# Substitutions in a minibinder against integration host factor subunit beta

The target is integration host factor subunit beta: MCKHYSIIFIESYCMTRSELILLIKKQSSGLDSKEVEIAIELFFNEIVAGLTSGSRVELRGFGSFSIKSRGPRIARNPRTGENVKIGSRLLPFFKAGKELNNLINS

The starting binder, which is the first template: SPKERMEEMKEEVLEAAEEAIKAALKLGLPEAERDLSRTALASEAFMELALELVEDEEDAEEILSQMKTFKKIFKYYAKQYKKLLKKQ

Backbone model:
């Protein structure tokens, strides 16, 4: 199971259990900034790789992550009331697994 | 501000993740603990990337909705594992 995933995903996926626990228990603001940067870079690189191949990253028991392109739009600055044009941009996107989404919303 | 709200929600998500991971550890379920830890790492990276990329309130609201979904999922797993602890 975990073993036969090792060639492609397990290198980015099989950080030591202790390293992951330390990052999460401390929260990003309480940990060595280098450890946080490494975790963010691993996730970002997987998303970028998915974007270049048109795929997404799936996590069993959770859902899928991807990067979505958002087109330009006009937004309103709430402080000034002025319309502001916002250009094309990339945003991360998450979708919970179908059954899991039903369980957490009911 | 939108980014302040995202920072606050990020903290709530990570607290929920910690609770779920602790429950999995108490049960002695190494695969569950490993999966939750990966998921918490991925959700933290998602939230940090979103904080860098968000430029307006409408995008922030979309991101906040997804972050709230992270929190719900972690609370769901914490609840399931706590039920199993009670059956012991």
């Amino acid at each position: 199971m975990c073993k036969h995933y090792s060639i492609i995903f397990i290198e980015s996926y099989c950080m030591t259990r202790s390293e992951l626990i330390l990052l999460i228990k401390k929260q990003s603001s309480g940990l060595d900034s280098k450890e946080v940067e490494i975790a963010i870079e691993l996730f970002f690189n997987e998303i970028v790789a998915g974007l270049t191949s048109g795929s997404r990253v799936e996590l069993r028991g959770f859902g899928s992550f991807s990067i979505k392109s958002r087109g330009p739009r006009i937004a309103r600055n709430p402080r000034t009331g002025e319309n502001v044009k916002i250009g094309s941009r990339l945003l991360p996107f998450f979708k919970a697994g179908k059954e899991l989404n039903n369980l957490i919303n009911s | 501000s939108p980014k302040e709200r995202m920072e606050e929600m990020k903290e709530e998500v990570l607290e929920a993740a910690e609770e779920a991971i602790k429950a999995a550890l108490k049960l002695g379920l190494p695969e569950a603990e490993r999966d939750l830890s990966r998921t918490a790492l991925a959700s933290e990276a998602f939230m940090e990337l979103a904080l860098e990329l968000v430029e307006d309130e409408e995008d922030a609201e979309e991101i906040l909705s997804q972050m709230k979904t992270f929190k719900k999922i972690f609370k769901y797993y914490a609840k399931q594992y706590k039920k199993l602890l009670k059956k012991q």

Every structure and binding outcome here is a prediction from computer models of the two proteins together, not a measurement.

1. The binder substitutions Val54→Tyr + Phe70→Tyr reduce predicted binding. Loop position 54 only grazes target Leu91 with either side chain. In helix 3, Tyr70 lies against target Phe62, Phe65 and Phe94, as Phe70 does, although the binder shifts. Burying a hydroxyl among these nonpolar rings may be costly, but the two substitutions cannot be separated.

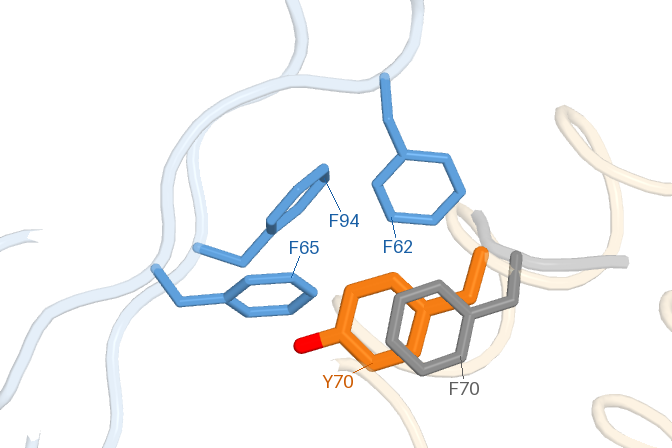
Phe70→Tyr beside target Phe62, Phe65 and Phe94, with the old side chain gray, the new one orange and target residues blue. Here and below, any dashes link polar atoms that lie close in one sampled model; the text goes by what most predictions agree on, which may be fewer bonds.

2. With Leu14→Asn + Phe46→Met, predicted binding is greatly reduced. Position 14 in helix 1 makes no lasting target contact in either form. Met46 in helix 2 keeps the neighbors of Phe46, target Phe65, Pro92, Phe93 and Phe94, so contacts alone do not explain the loss. Flexible methionine may fill this aromatic site less well, or asparagine may destabilize helix 1.

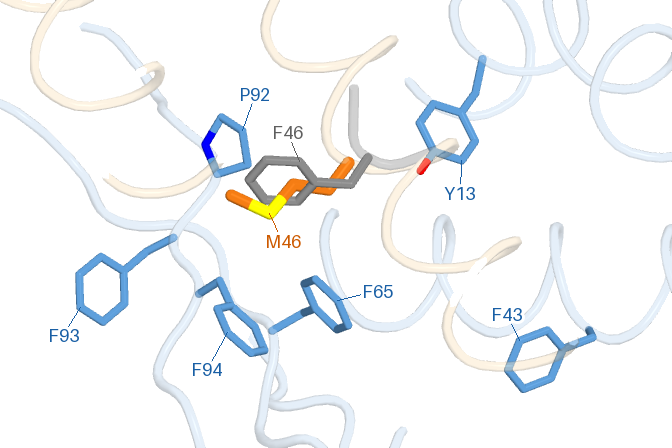
Phe46→Met among target Phe65, Pro92, Phe93 and Phe94.

3. Leu49→Trp + Phe70→Asn sharply reduces predicted binding. In the template, Leu49 of helix 2 rests on target Phe44 and Pro92, and Phe70 sits in the target's phenylalanine cluster. The mutant cannot be placed reliably, so its contacts are unknown. Crowding by tryptophan and a polar amide in a hydrophobic site are both plausible causes.

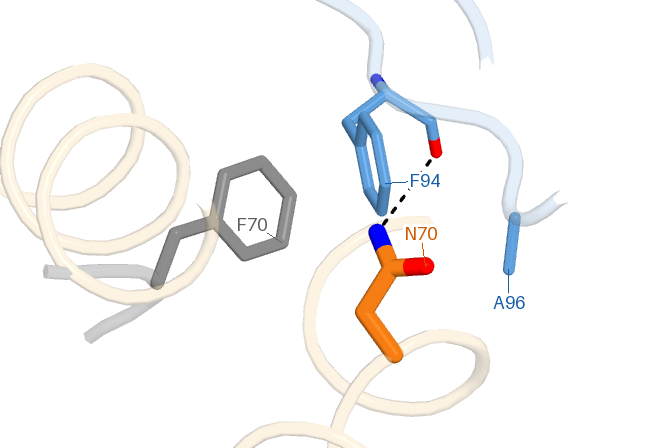
Phe70→Asn near target Phe94 and Ala96, with the old binder laid onto the new pose.

4. Ile21→Glu + Glu57→Phe leaves predicted binding essentially unchanged. Position 21 in helix 1 has no consistent target partner before or after. In helix 3, Phe57 reaches target Arg76, Pro78 and Gly81, which Glu57 does not, and its backbone hydrogen-bonds to that of Arg76. However, the binder shifts and its Ile63 leaves target Pro92. The added contacts bring no net gain, and the template stays.

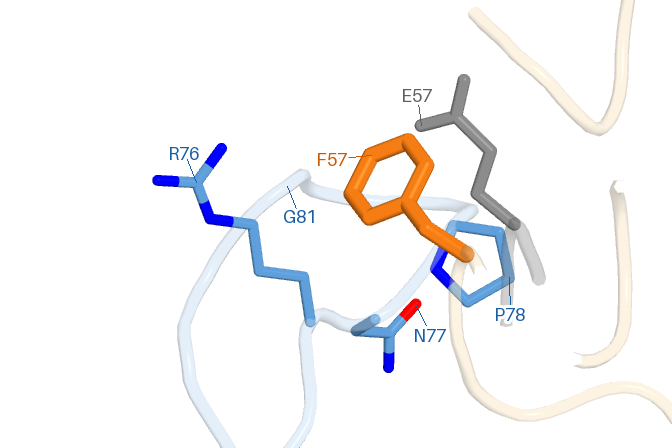
Glu57→Phe beside target Arg76, Asn77, Pro78 and Gly81.

5. For Leu49→Tyr + Glu58→Gln, predicted binding is reduced. Tyr49 loses the leucine's contacts with target Phe44 and Pro92. Gln58 in helix 3 still touches target Arg73 but, being neutral, cannot keep the salt bridge. Either loss could matter, and the tyrosine and tryptophan mutants together suggest that large rings fit poorly at position 49.

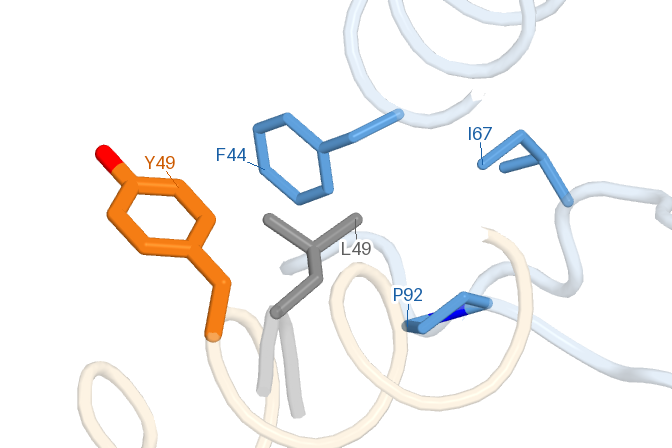
Leu49→Tyr with target Phe44, Ile67 and Pro92.

6. The mutant Arg38→Leu + Asp56→Gln has reduced predicted binding. In helix 2, Arg38 only brushes target Leu59, whereas Leu38 settles against target Phe43. In the binder's loop, Gln56 gives up the aspartate's salt bridge to target Arg73 and most of its contact with target Ile86. Binder Asp59 loses its bridge to Arg73 too. The lost charge pairing probably outweighs the hydrophobic gain.

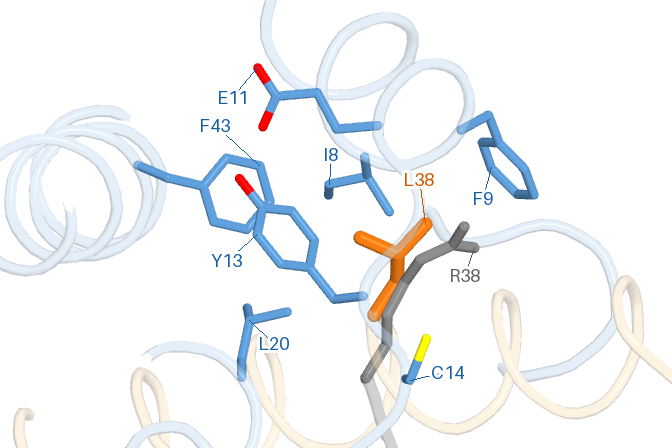
Arg38→Leu with target residues including Tyr13, Leu20 and Phe43.

7. Glu31→Tyr + Ala45→Met, both in helix 2, reduces predicted binding. Neither residue at 31 engages the target steadily. Met45 keeps the alanine's contact with target Phe43 and adds Phe44, but binder Leu53 and Ile63 come away from target Leu91 and Pro92. The longer side chain may push the binder out of its seat.

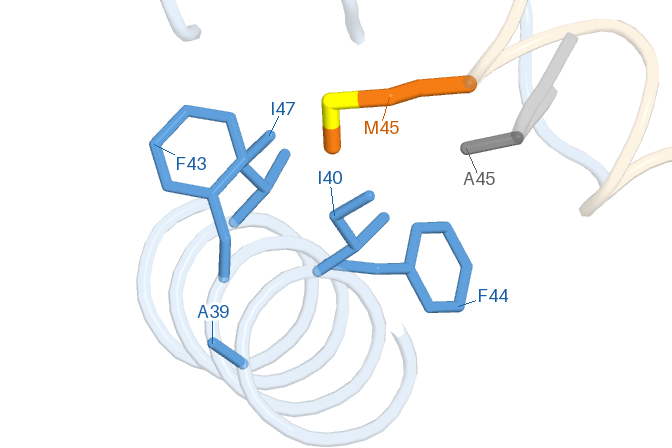
Ala45→Met beside target Ile40, Phe43, Phe44 and Ile47.

8. After Ala42→Glu + Asp59→Glu, predicted binding is greatly reduced. The template's Ala42, in helix 2, touches target Phe65, while its Asp59, in helix 3, forms salt bridges with target Arg73 and Arg89. No dependable arrangement emerges for the mutant. A charge buried at 42 is a likely cause, although the longer acid at 59 could also upset the bridges.

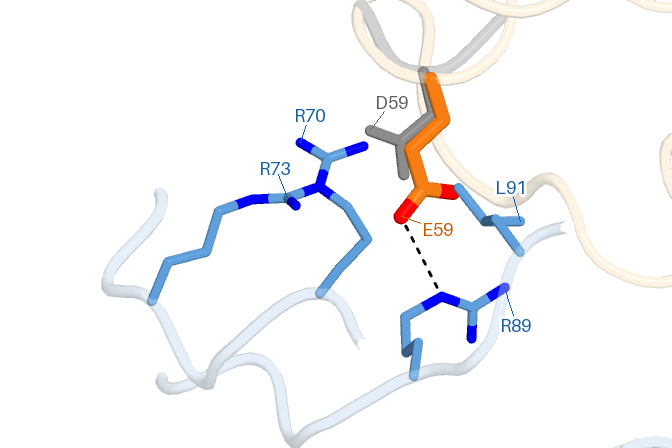
Asp59→Glu near target Arg70, Arg73, Arg89 and Leu91, with the old binder laid onto the new pose.

9. Glu7→Arg + Gln66→His improves predicted binding, and this mutant becomes the template. Position 7 in helix 1 has no regular target contact either way. In helix 3, His66 preserves the glutamine's contact with target Phe93 and its hydrogen bond to the Phe94 backbone, and now also lies against Phe94. As the binder shifts, its Leu41 meets target Phe43 and its Ala45 meets target Ile47. A ring that can hydrogen-bond plausibly suits this site, though Arg7 may contribute indirectly.

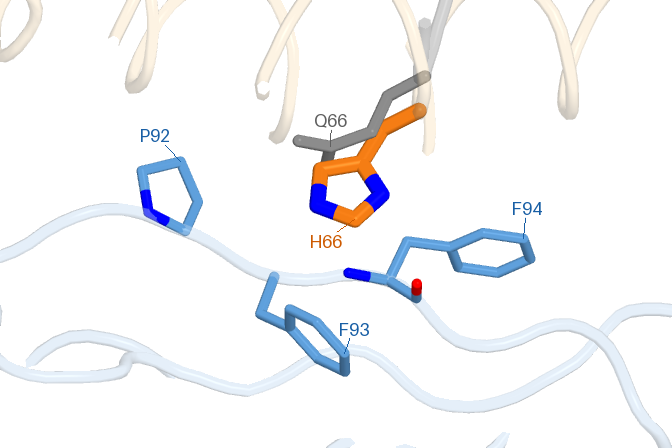
Gln66→His beside target Pro92, Phe93 and Phe94.

10. With Glu18→Ile + Leu25→Arg, predicted binding is improved, and both substitutions join the template. Neither original residue holds a target contact. Ile18 now nestles against Thr16, Glu19, Leu20 and Leu23 on a target helix, and Arg25 lies along target Lys26. Binder Glu11 and Glu15 also reach target Thr16. Helix 1 thus enters the interface, perhaps because isoleucine suits the leucines and removes a negative charge near Glu19, though its share is not isolated.

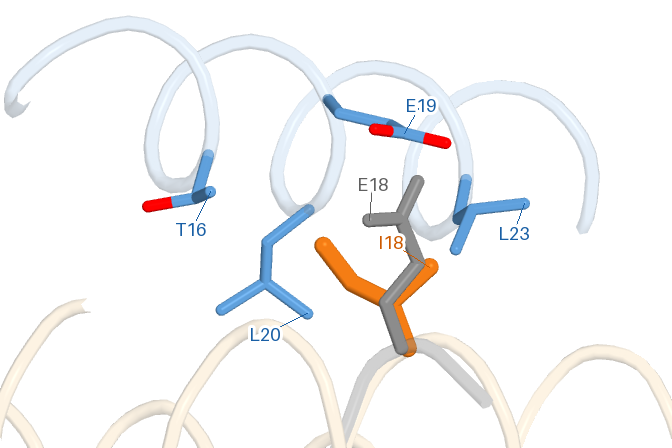
Glu18→Ile beside target Thr16, Glu19, Leu20 and Leu23.

11. Lys72→Met + Tyr77→Ile, both in helix 3, greatly reduces predicted binding relative to the new template. Met72 rests on target Ile104, which the lysine only skims. Ile77, however, loses the tyrosine's contact with target Gly61, including a hydrogen bond to its backbone. The shorter, nonpolar side chain at 77 is the likelier cause.

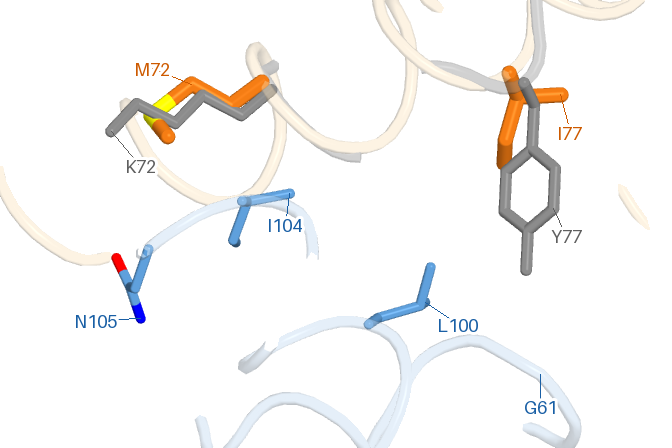
Lys72→Met + Tyr77→Ile with target Gly61, Leu100, Ile104 and Asn105.

12. For Leu53→Trp + Tyr76→Gly, predicted binding is about unchanged, and the template is kept. Leu53 in helix 2 touches target Leu90, and tryptophan extends this to Thr52, Ile67, Leu91 and Pro92. In helix 3, glycine gives up nearly all of Tyr76's contact with target Leu100, Leu103 and Ile104. A gain and a loss may cancel, or both may be small.

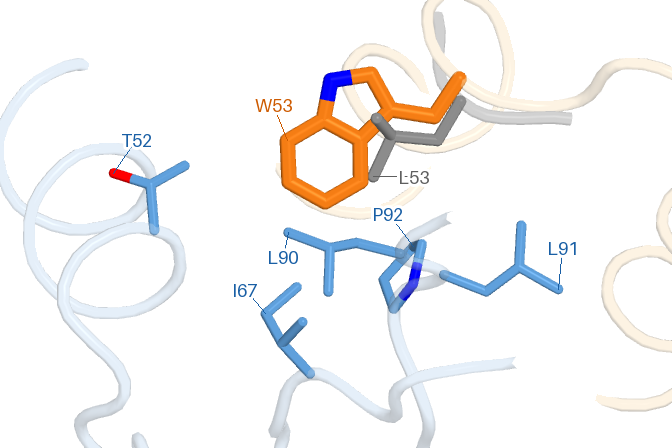
Leu53→Trp among target Thr52, Ile67, Leu90, Leu91 and Pro92.

13. The pair Glu48→Asp + Phe70→Leu reduces predicted binding. The shorter Asp48 in helix 2 scarcely reaches target Phe44, on which the glutamate rests. Leu70 retains target Phe65 and Phe94 but loses Phe62. Together with the tyrosine and asparagine mutants, this suggests that position 70 needs a fully nonpolar ring, although each carries a second substitution.

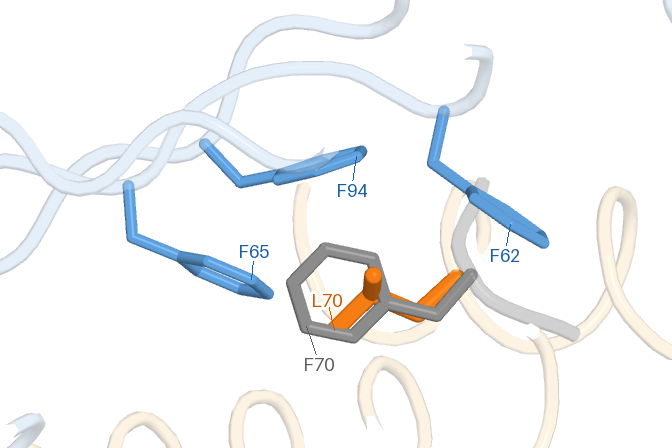
Phe70→Leu beside target Phe62, Phe65 and Phe94.

14. With Lys22→Glu + Thr39→Phe, predicted binding is reduced. In helix 2, Thr39 touches target Phe62, and phenylalanine adds Leu59, Phe65 and Phe94. Yet the charge reversal in helix 1 removes the salt bridge to target Glu19, and binder Glu11 and Glu15 lose contacts with target Tyr13 and Thr16, respectively. Repulsion at 22 or excess bulk at 39 could be responsible.

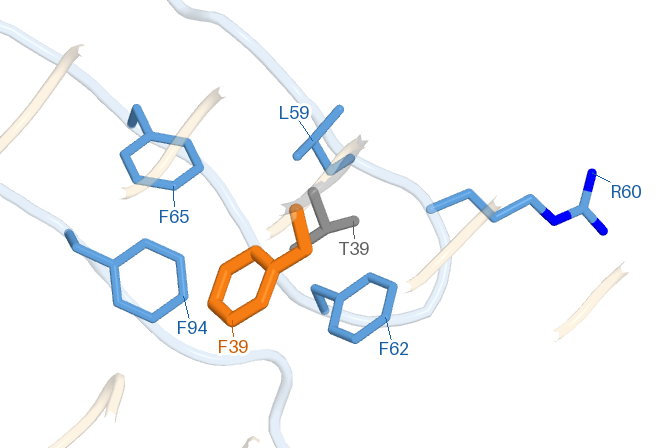
Thr39→Phe among target Leu59, Phe62, Phe65 and Phe94.

15. Thr39→Leu + Tyr76→Met gives a large reduction in predicted binding. Leu39 keeps target Phe62 and adds Leu59, while Met76 keeps target Leu103 and Ile104 but loses Leu100. Binder Glu11 and Glu15 again lose contacts, now including the hydrogen bond from Glu11 to target Thr16. Since the Gly76 mutant is tolerated, albeit alongside Trp53, bulk at 39 is the stronger suspect. The contacts do not fully explain the size of the drop.

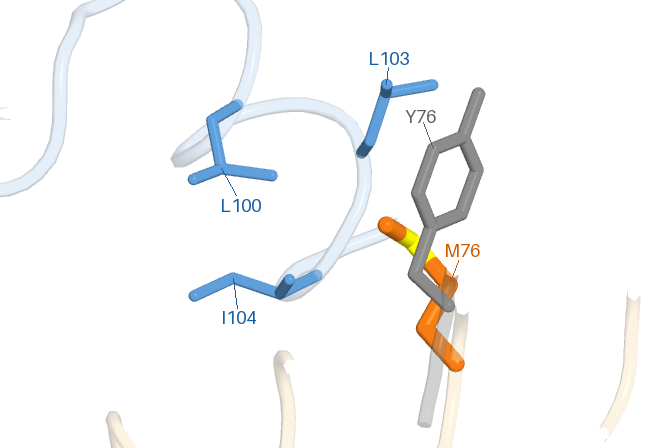
Tyr76→Met beside target Leu100, Leu103 and Ile104.

16. Glu33→Thr + Glu52→Asp, both in helix 2, leaves predicted binding effectively unchanged, and neither is carried forward. Thr33 stays against target Gln27 without the glutamate's hydrogen bond, and position 52 has no steady partner in either form. That hydrogen bond appears to contribute little.

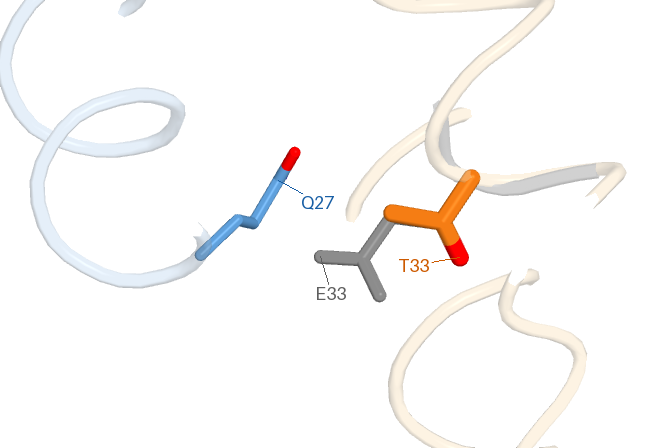
Glu33→Thr beside target Gln27.

The best design is mutant 10, which carries Glu7→Arg + Glu18→Ile + Leu25→Arg + Gln66→His and has greatly improved predicted binding over the start: SPKERMREMKEEVLEAAIEAIKAARKLGLPEAERDLSRTALASEAFMELALELVEDEEDAEEILSHMKTFKKIFKYYAKQYKKLLKKQ

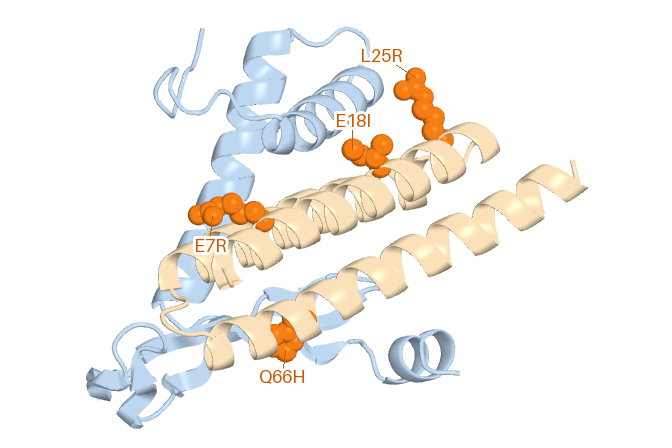
The final complex, with the target pale blue, the binder pale orange and side chains that differ from the start as orange spheres.

The predictions favor a binder that covers the target's aromatic patch of Phe62, Phe65, Phe93 and Phe94, using phenylalanines at binder positions 46 and 70 and a hydrogen-bonding histidine at 66. They also favor bringing helix 1 into the interface, with hydrophobic Ile18 against target Leu20 and Leu23 and Arg25 along target Lys26. Around this core, the preferred contacts are polar: binder acids at 56, 58 and 59 facing target Arg73 and Arg89, binder Lys22 paired with target Glu19, and binder Tyr77 reaching the backbone of target Gly61.

The models disfavor larger side chains at binder positions 39 and 45, a negative charge at 42, large rings at 49, and trading salt bridges for extra hydrophobic contact. Because every mutant carries two substitutions, each of these preferences remains an inference.